# A nanobody interface on the loops of TcmJ

The surface covered by the binder was formed mainly by loops of TcmJ, a tetracenomycin polyketide synthase protein from *Streptomyces glaucescens*. Prolines and other nonpolar residues lay there beside charged side chains and accessible stretches of backbone. The binder was a nanobody of 125 residues. All structures and binding effects described here were predicted by computation, and none is an experimental finding.

Target sequence: MTTAQHEGEQTVAAAAKIAMSSVAPSHRQGGSTRALLTPSSVGATSGFLGHIELAPGESVTEHYHPFSDKYLYLIEGSLVVRVNGEEVRLERDEALFVTRGQRHRIENRGNVPARVVFQISPLAPRPELGHVDTEPVPNPAAAPPKVGG

Starting nanobody sequence: QVQLVESGGGLVQAGGSLRLSCAASGSTDFIIEMGWYRQAPGKQRELVAAISDFGSTNYADSVKGRFTISRGNAKNTVYLQMNSLSVEDTAVYYCAAEVLVPNPKTYSASVEKYWGQGTQVTVSS

In silico complex, binder last:
């Protein structure tokens, strides 16, 4: 019979699934942002994964991540992402890499909803150090997506 | 509260070299960038070189290939190796640090910039 340490290794948490319907969106920076696979929801330690939906004309306001890179994959619609002020057009099934420190603004200038999956890694040392807003946010009283515990 | 102390400035002949040092003390856990700026008489303070907490560097065009910024083992010290100096490099050199400050009221971090007192570099022809 294996020791408790072997059973502990075999009891590594089962795969965890999070449905978007179980997570309320944040509208703080504009649009609808959900953090789905996070330290608080699934015990992630290396980063978090989320989803952004932007109706036509909506934007995620400009910000940057001091400690984290951001990986975007566009699953529906089209976007213009301004990275340090320079426009990058993103079409369906294209990915964009935003390095830590790059200011970015995500804009749906089209006439259909845009949906993007994003991943941020590594985690900031503390959740409150995760990003720096560089323009006023539309809903400053709203909390950001819950990421850490 | 971060304090920055520069050293290594002085008088040097054109073509020579100097190495500047800057030590940060205080609440250094949240420093995300350190760097060097310079200000010649009658001119605006300008970036010379910066290094992030993960090692990424940025240089002014006027110093690329001649100056090298590096970080000490403890990460609270930065150095600026200045080679091939010319009269145009004469300035007061300031160490700077960018520090993240959490702001729970805005749900965002903000950045504060701290400056050293400066050290004079004079390049004689």
């Amino acid at each position: 019979m294996t020791t408790a340490q072997h059973e502990g290794e075999q009891t590594v948490a089962a795969a965890a699934k999070i449905a978007m319907s179980s997570v309320a969106p944040s509208h703080r920076q504009g649009g609808s942002t959900r953090a789905l696979l996070t330290p608080s929801s699934v015990g992630a330690t290396s980063g978090f994964l989320g989803h952004i939906e932007l109706a036509p004309g909506e934007s995620v306001t400009e910000h940057y991540h001091p400690f984290s890179d951001k990986y975007l994959y566009l699953i529906e619609g089209s976007l213009v992402v301004r990275v340090n002020g320079e426009e990058v057009r993103l079409e369906r099934d294209e990915a964009l890499f935003v390095t830590r420190g790059q200011r970015h603004r995500i804009e749906n200038r089209g006439n259909v909803p845009a949906r993007v999956v994003f991943q941020i890694s590594p985690l900031a040392p503390r959740p409150e150090l995760g990003h720096v807003d560089t323009e006023p946010v539309p809903n400053p009283a709203a909390a950001p997506p819950k990421v850490g515990g | 509260q971060v304090q920055l102390v520069e050293s290594g400035g002085g008088l040097v002949q054109a073509g020579g070299s100097l190495r500047l040092s800057c030590a940060a003390s205080g609440s250094t856990d949240f420093i995300i960038e350190m760097g060097w700026y310079r200000q010649a008489p009658g001119k605006q303070r300008e970036l010379v070189a910066a290094i992030s907490d993960f090692g990424s560097t940025n240089y002014a065009d006027s110093v690329k290939g001649r100056f090298t910024i590096s970080r000490g083992n403890a990460k609270n010290t930065v150095y600026l190796q200045m080679n091939s100096l010319s009269v145009e490099d004469t300035a007061v050199y300031y160490c700077a640090a960018e520090v993240l400050v959490p702001n729970p009221k805005t749900y965002s971090a903000s950045v504060e910039k701290y400056w050293g007192q400066g050290t004079q570099v004079t390049v004689s022809s």

Residues are numbered sequentially along each chain, without an antibody numbering scheme. A script chose the substitutions, and each mutant was built on and compared with the working design, meaning the best design up to that point.

## CDR3 and the neighbouring CDR2 contact

The mutant carrying P102W and Y107V had lower predicted affinity than the starting design and was not kept. Both positions lay in CDR3, the nanobody's third binding loop. Pro102 had rested against target Glu128 and Leu129, while Tyr107 had lain against target Arg28, Ala142, Ala143 and Pro144, its backbone hydrogen-bonded to target His131. The mutant could not be placed reliably, so its contacts were unknown. Valine may have been too short to replace the aromatic ring, or the loop may have needed the rigidity of proline.

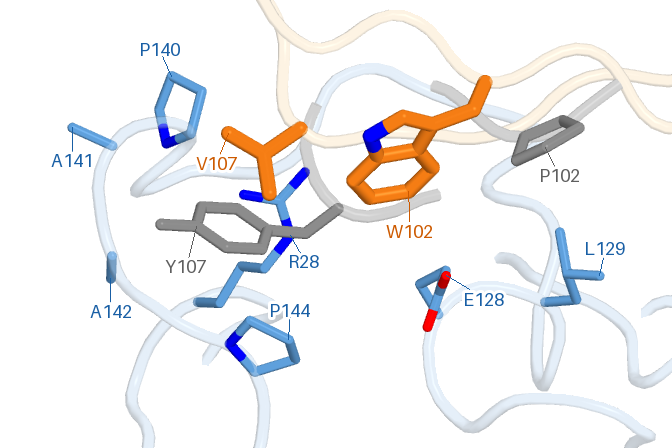
Y107V and P102W near target Arg28, Glu128, Leu129 and Pro144, with old side chains in gray, new ones in orange and target residues in blue. Throughout, dashed lines are the polar contacts of just the one model drawn; the text follows the consensus of the predictions, so the two can differ.

The next mutant combined F54Y with Y107G. It probably hurt predicted binding, and the starting design was retained. Phe54, in CDR2, had contacted target Arg100. Tyrosine preserves that ring, whereas glycine removes the whole side chain at 107 and loosens the backbone. Y107G was thus the more drastic change, but the paired substitutions and an uncertain pose left the cause open.

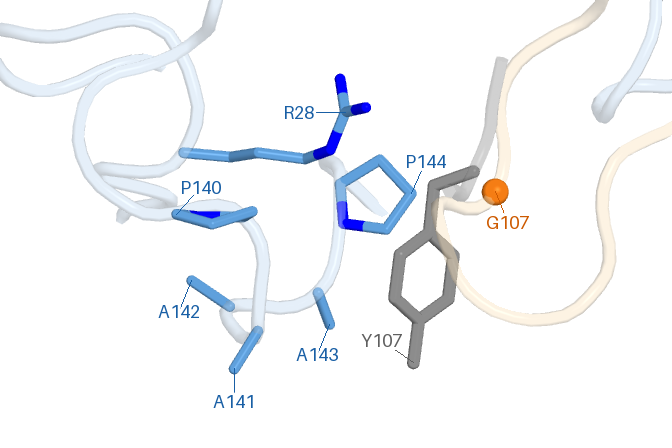
Y107G beside target Arg28 and the stretch from Pro140 to Pro144.

After L100H and Y107L, the binder showed a loss in computed affinity, and both were discarded. Leu100 of CDR3 had occupied a nonpolar patch made of target Pro66, Phe67 and Leu129. No dependable new contacts emerged. The more polar histidine plausibly suited that patch less well, and leucine at 107 lacked the flat face that tyrosine can offer to arginine and proline.

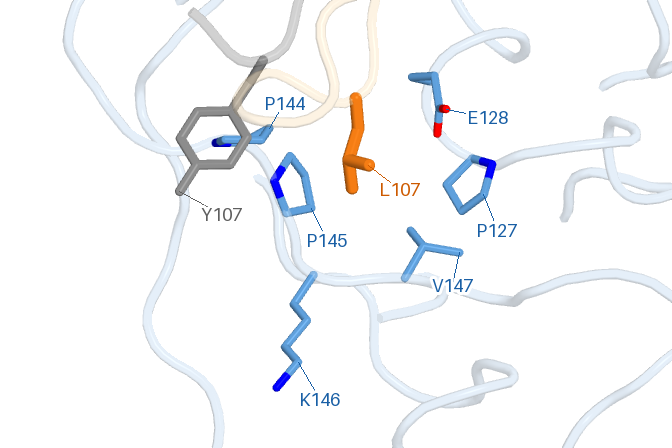
Y107L with the old binder laid onto the new pose, near target Pro127, Glu128 and Pro144 to Val147.

With F54E alone, predicted affinity roughly matched that of the working design, which stayed unchanged. Glutamate could in principle pair with target Arg100, the former partner of the phenylalanine, but the pose was too uncertain to establish a salt bridge. The outcome suggested that an aromatic ring at 54 was dispensable.

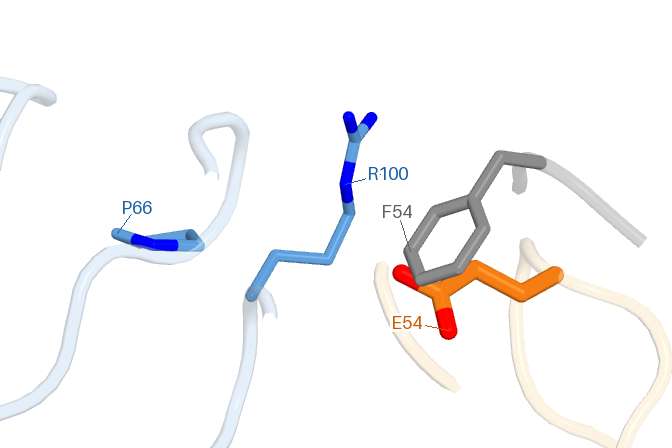
F54E beside target Pro66 and Arg100.

Another mutant paired P102Y with Y107E. It weakened modelled binding and was set aside. Its position on the target was unresolved, so nothing showed glutamate engaging target Arg28, against which Tyr107 had lain. A carboxylate would be a poor partner for the adjoining alanines and proline, although disturbing the contact of Pro102 with target Glu128 and Leu129 could also have contributed.

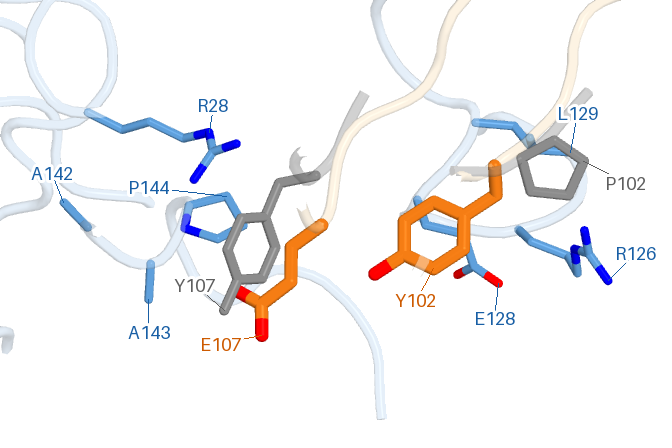
Y107E and P102Y among target Arg28, Arg126, Glu128, Leu129 and Ala142 to Pro144.

Following Y107V and S108L, expected affinity fell, and the starting design again stood. The side chain of binder Ser108 had hydrogen-bonded to the backbone of target His131 and Asp133. Leucine has no hydroxyl with which to do so. Although no trustworthy pose was obtained, the mutant presumably gave up these bonds along with the aromatic packing at 107.

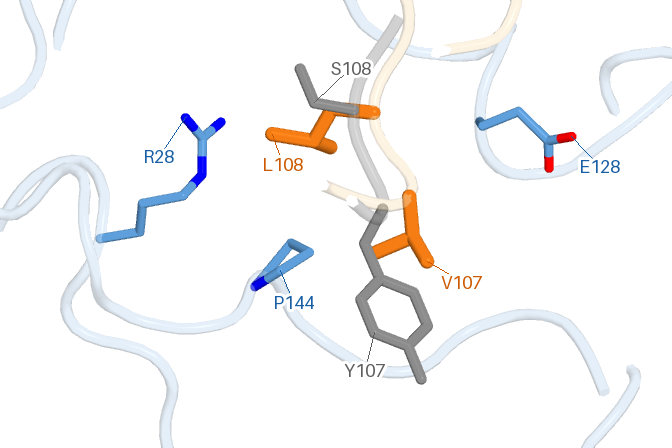
Y107V and S108L with the old binder superposed on the new pose, near target Arg28, Glu128 and Pro144.

## The surface around target Leu129 and His131

The mutant bearing F30L and L100I had higher predicted affinity and became the working design. In CDR1, Phe30 had touched target Arg126 and Leu129, whereas Leu30 touched only Leu129. Ile100 kept the partners of Leu100, namely target Pro66, Phe67 and Leu129. Isoleucine branches closer to the backbone and may have fitted the patch better, but the contacts did not explain the gain, and neither substitution could be credited alone.

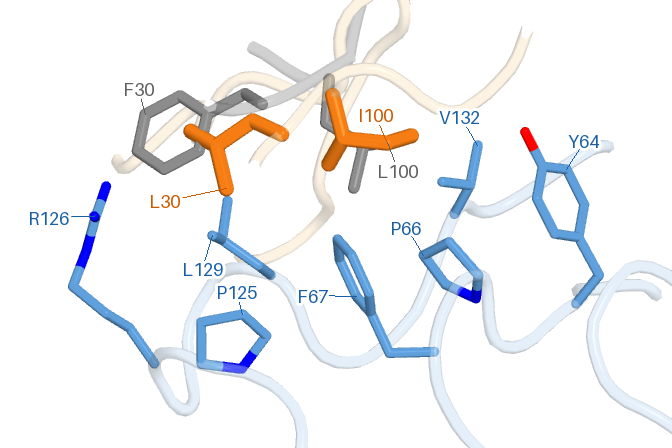
L100I and F30L with target Pro66, Phe67, Arg126, Leu129 and their neighbours.

I100W and A109F were then introduced together. They greatly impaired predicted binding and were dropped. Binder Ala109 had sat against target Leu129, its backbone hydrogen-bonded to that of target His131. So close an approach probably left little room for phenylalanine, and tryptophan may likewise have overfilled the patch held by Ile100. No reliable structure was available to distinguish these possibilities.

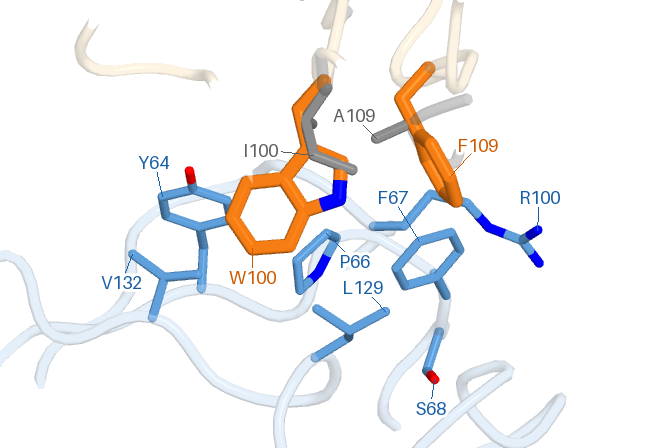
I100W and A109F with the old binder laid onto the new pose, near target Tyr64, Pro66, Phe67 and Leu129.

After N103D and Y107G, the binder lost computed affinity, and the working design was kept. Position 103 made no persistent target contact as either residue. Gly107 only grazed target Glu128, His131 and Pro144, without the packing and backbone hydrogen bond of the tyrosine. Binder Ser108 shifted its packing from target Asp133 to His131 and bonded to the side chain of Asp133 in place of its backbone, while binder Leu30 reached target Pro125. These adjustments apparently did not make up for the missing ring, though an effect of the new charge at 103 could not be excluded.

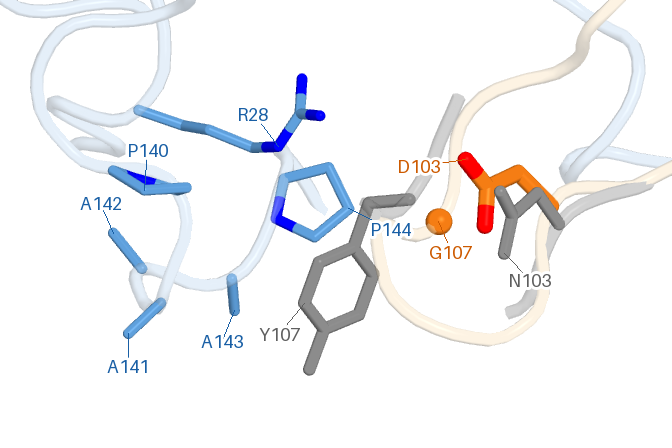
Y107G and N103D with target Arg28 and Pro140 to Pro144.

With A109M alone, predicted affinity decreased sharply, so alanine was retained. This mutant isolated position 109 and showed that even a flexible nonpolar replacement was poorly tolerated. It had no well-defined pose, but a likely inference was that added bulk beside target Leu129 forced the backbone away from target His131. The same reasoning would fit the earlier mutant containing phenylalanine there.

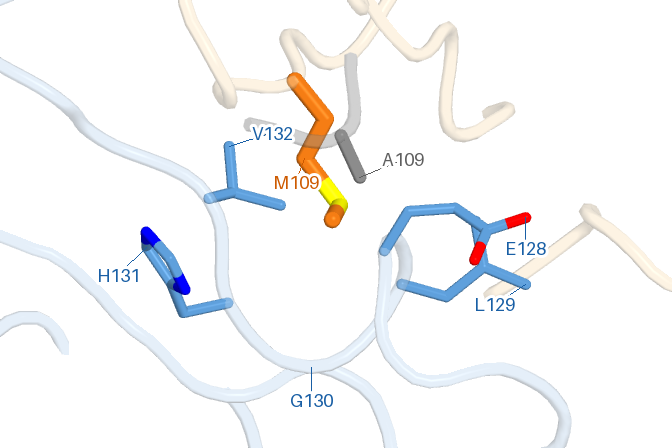
A109M beside the target segment from Glu128 to Val132.

A further mutant joined P102N with V111M. It severely reduced modelled binding and was not carried forward. Pro102 had contacted target Glu128 and Leu129, while Val111, also in CDR3, had only brushed target Tyr64. The new contacts could not be determined. Asparagine may have relaxed a loop shape that proline supported, or methionine may have crowded the edge of the interface.

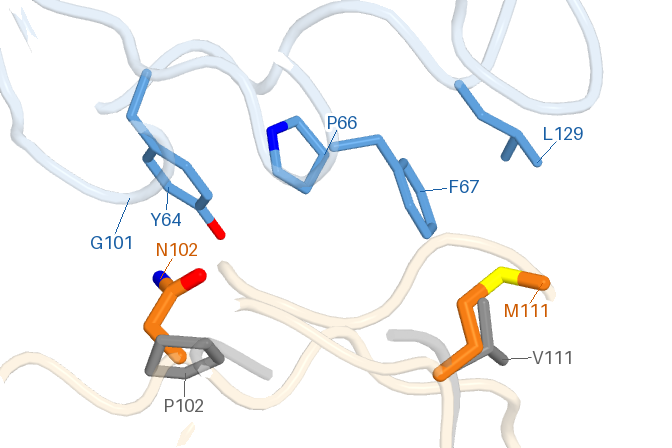
P102N and V111M with the old binder superposed on the new pose, near target Tyr64, Pro66, Phe67 and Leu129.

Following F54D and I100S, the binder showed a large loss in expected affinity, and neither was adopted. No convincing pose emerged, but the small, polar serine would be unlikely to cover target Pro66, Phe67 and Leu129 as isoleucine had. Aspartate also removed the ring that had met target Arg100. Because an acidic residue at 54 had earlier been about neutral, I100S was the likelier cause, although it was not tested alone.

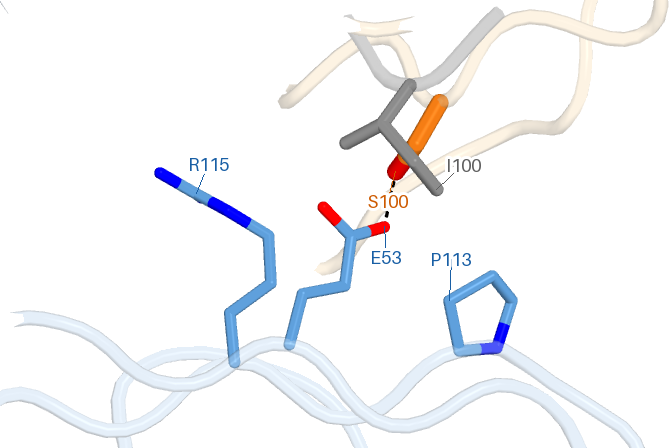
I100S with the old binder laid onto the new pose, near target Glu53, Pro113 and Arg115.

## The CDR1 side of the interface

The L30Q mutant had increased predicted affinity and replaced the working design. Leu30 had made only a packing contact with target Leu129. Gln30 preserved it and added a hydrogen bond to target Arg126, while the neighbouring binder residue Asp29 came to rest on target Pro125. Glutamine seemed to suit this mixed surface because its methylene groups could lie against the leucine while its amide accepted a bond from the arginine.

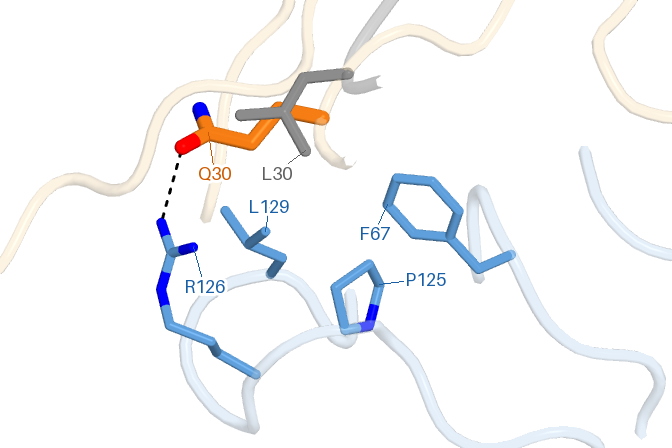
L30Q with target Phe67, Pro125, Arg126 and Leu129.

Q30D was then combined with F54N. The pair improved predicted binding, and both were kept. Asp30 formed a salt bridge with target Arg126 in place of the neutral hydrogen bond and still touched target Leu129. Asn54 had no lasting contact with the target, so the packing against Arg100 was lost. Charge pairing was a plausible source of the gain, but its effect could not be separated from that of F54N.

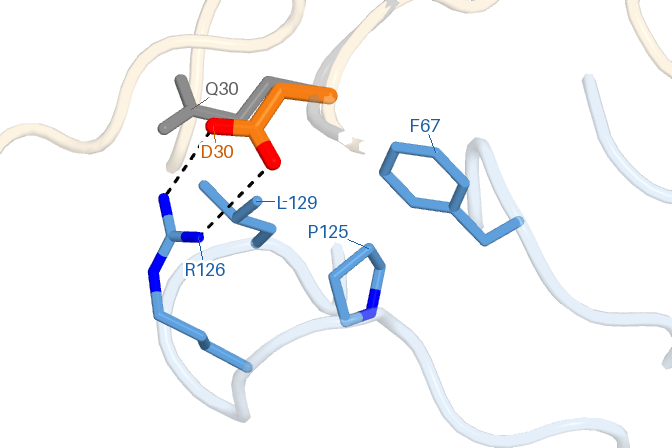
Q30D with target Phe67, Pro125, Arg126 and Leu129.

## The interface as a whole

This last mutant was the best design overall, differing from the start by F30D, F54N and L100I. Its predicted binding was far better than that of the starting nanobody, and its interface was modelled with moderate confidence.

Final nanobody sequence: QVQLVESGGGLVQAGGSLRLSCAASGSTDDIIEMGWYRQAPGKQRELVAAISDNGSTNYADSVKGRFTISRGNAKNTVYLQMNSLSVEDTAVYYCAAEVIVPNPKTYSASVEKYWGQGTQVTVSS

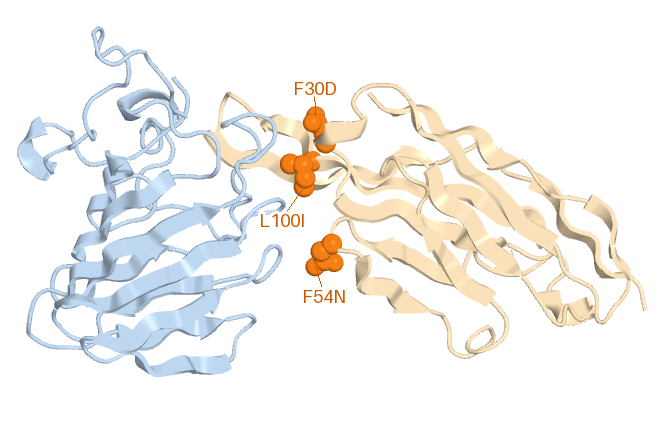
The whole final complex, with the target in pale blue, the binder in pale orange and side chains that differ from the start as orange spheres.

The predictions favored an interface carried chiefly by CDR3. This meant a branched aliphatic residue at 100 against target Pro66, Phe67 and Leu129, tyrosine at 107 against target Arg28 and Ala142 to Pro144, and a small residue at 109 to allow backbone pairing with target His131. Pro102 and Ser108 appeared worth keeping, although they, like Tyr107, were only ever changed alongside another residue. Binder Ile32 contacted target Phe67 and the backbone of binder Thr106 bonded to target Arg28, but neither was varied.

At binder position 30, the predictions favored a polar or acidic side chain that engaged target Arg126 while staying against Leu129, with aspartate in the best design. Position 54 needed neither an aromatic ring nor a steady contact. They argued against bulk at 109 and, on the less direct evidence of paired substitutions, against polar or very large residues at 100 and the replacement of Pro102, Tyr107 or Ser108.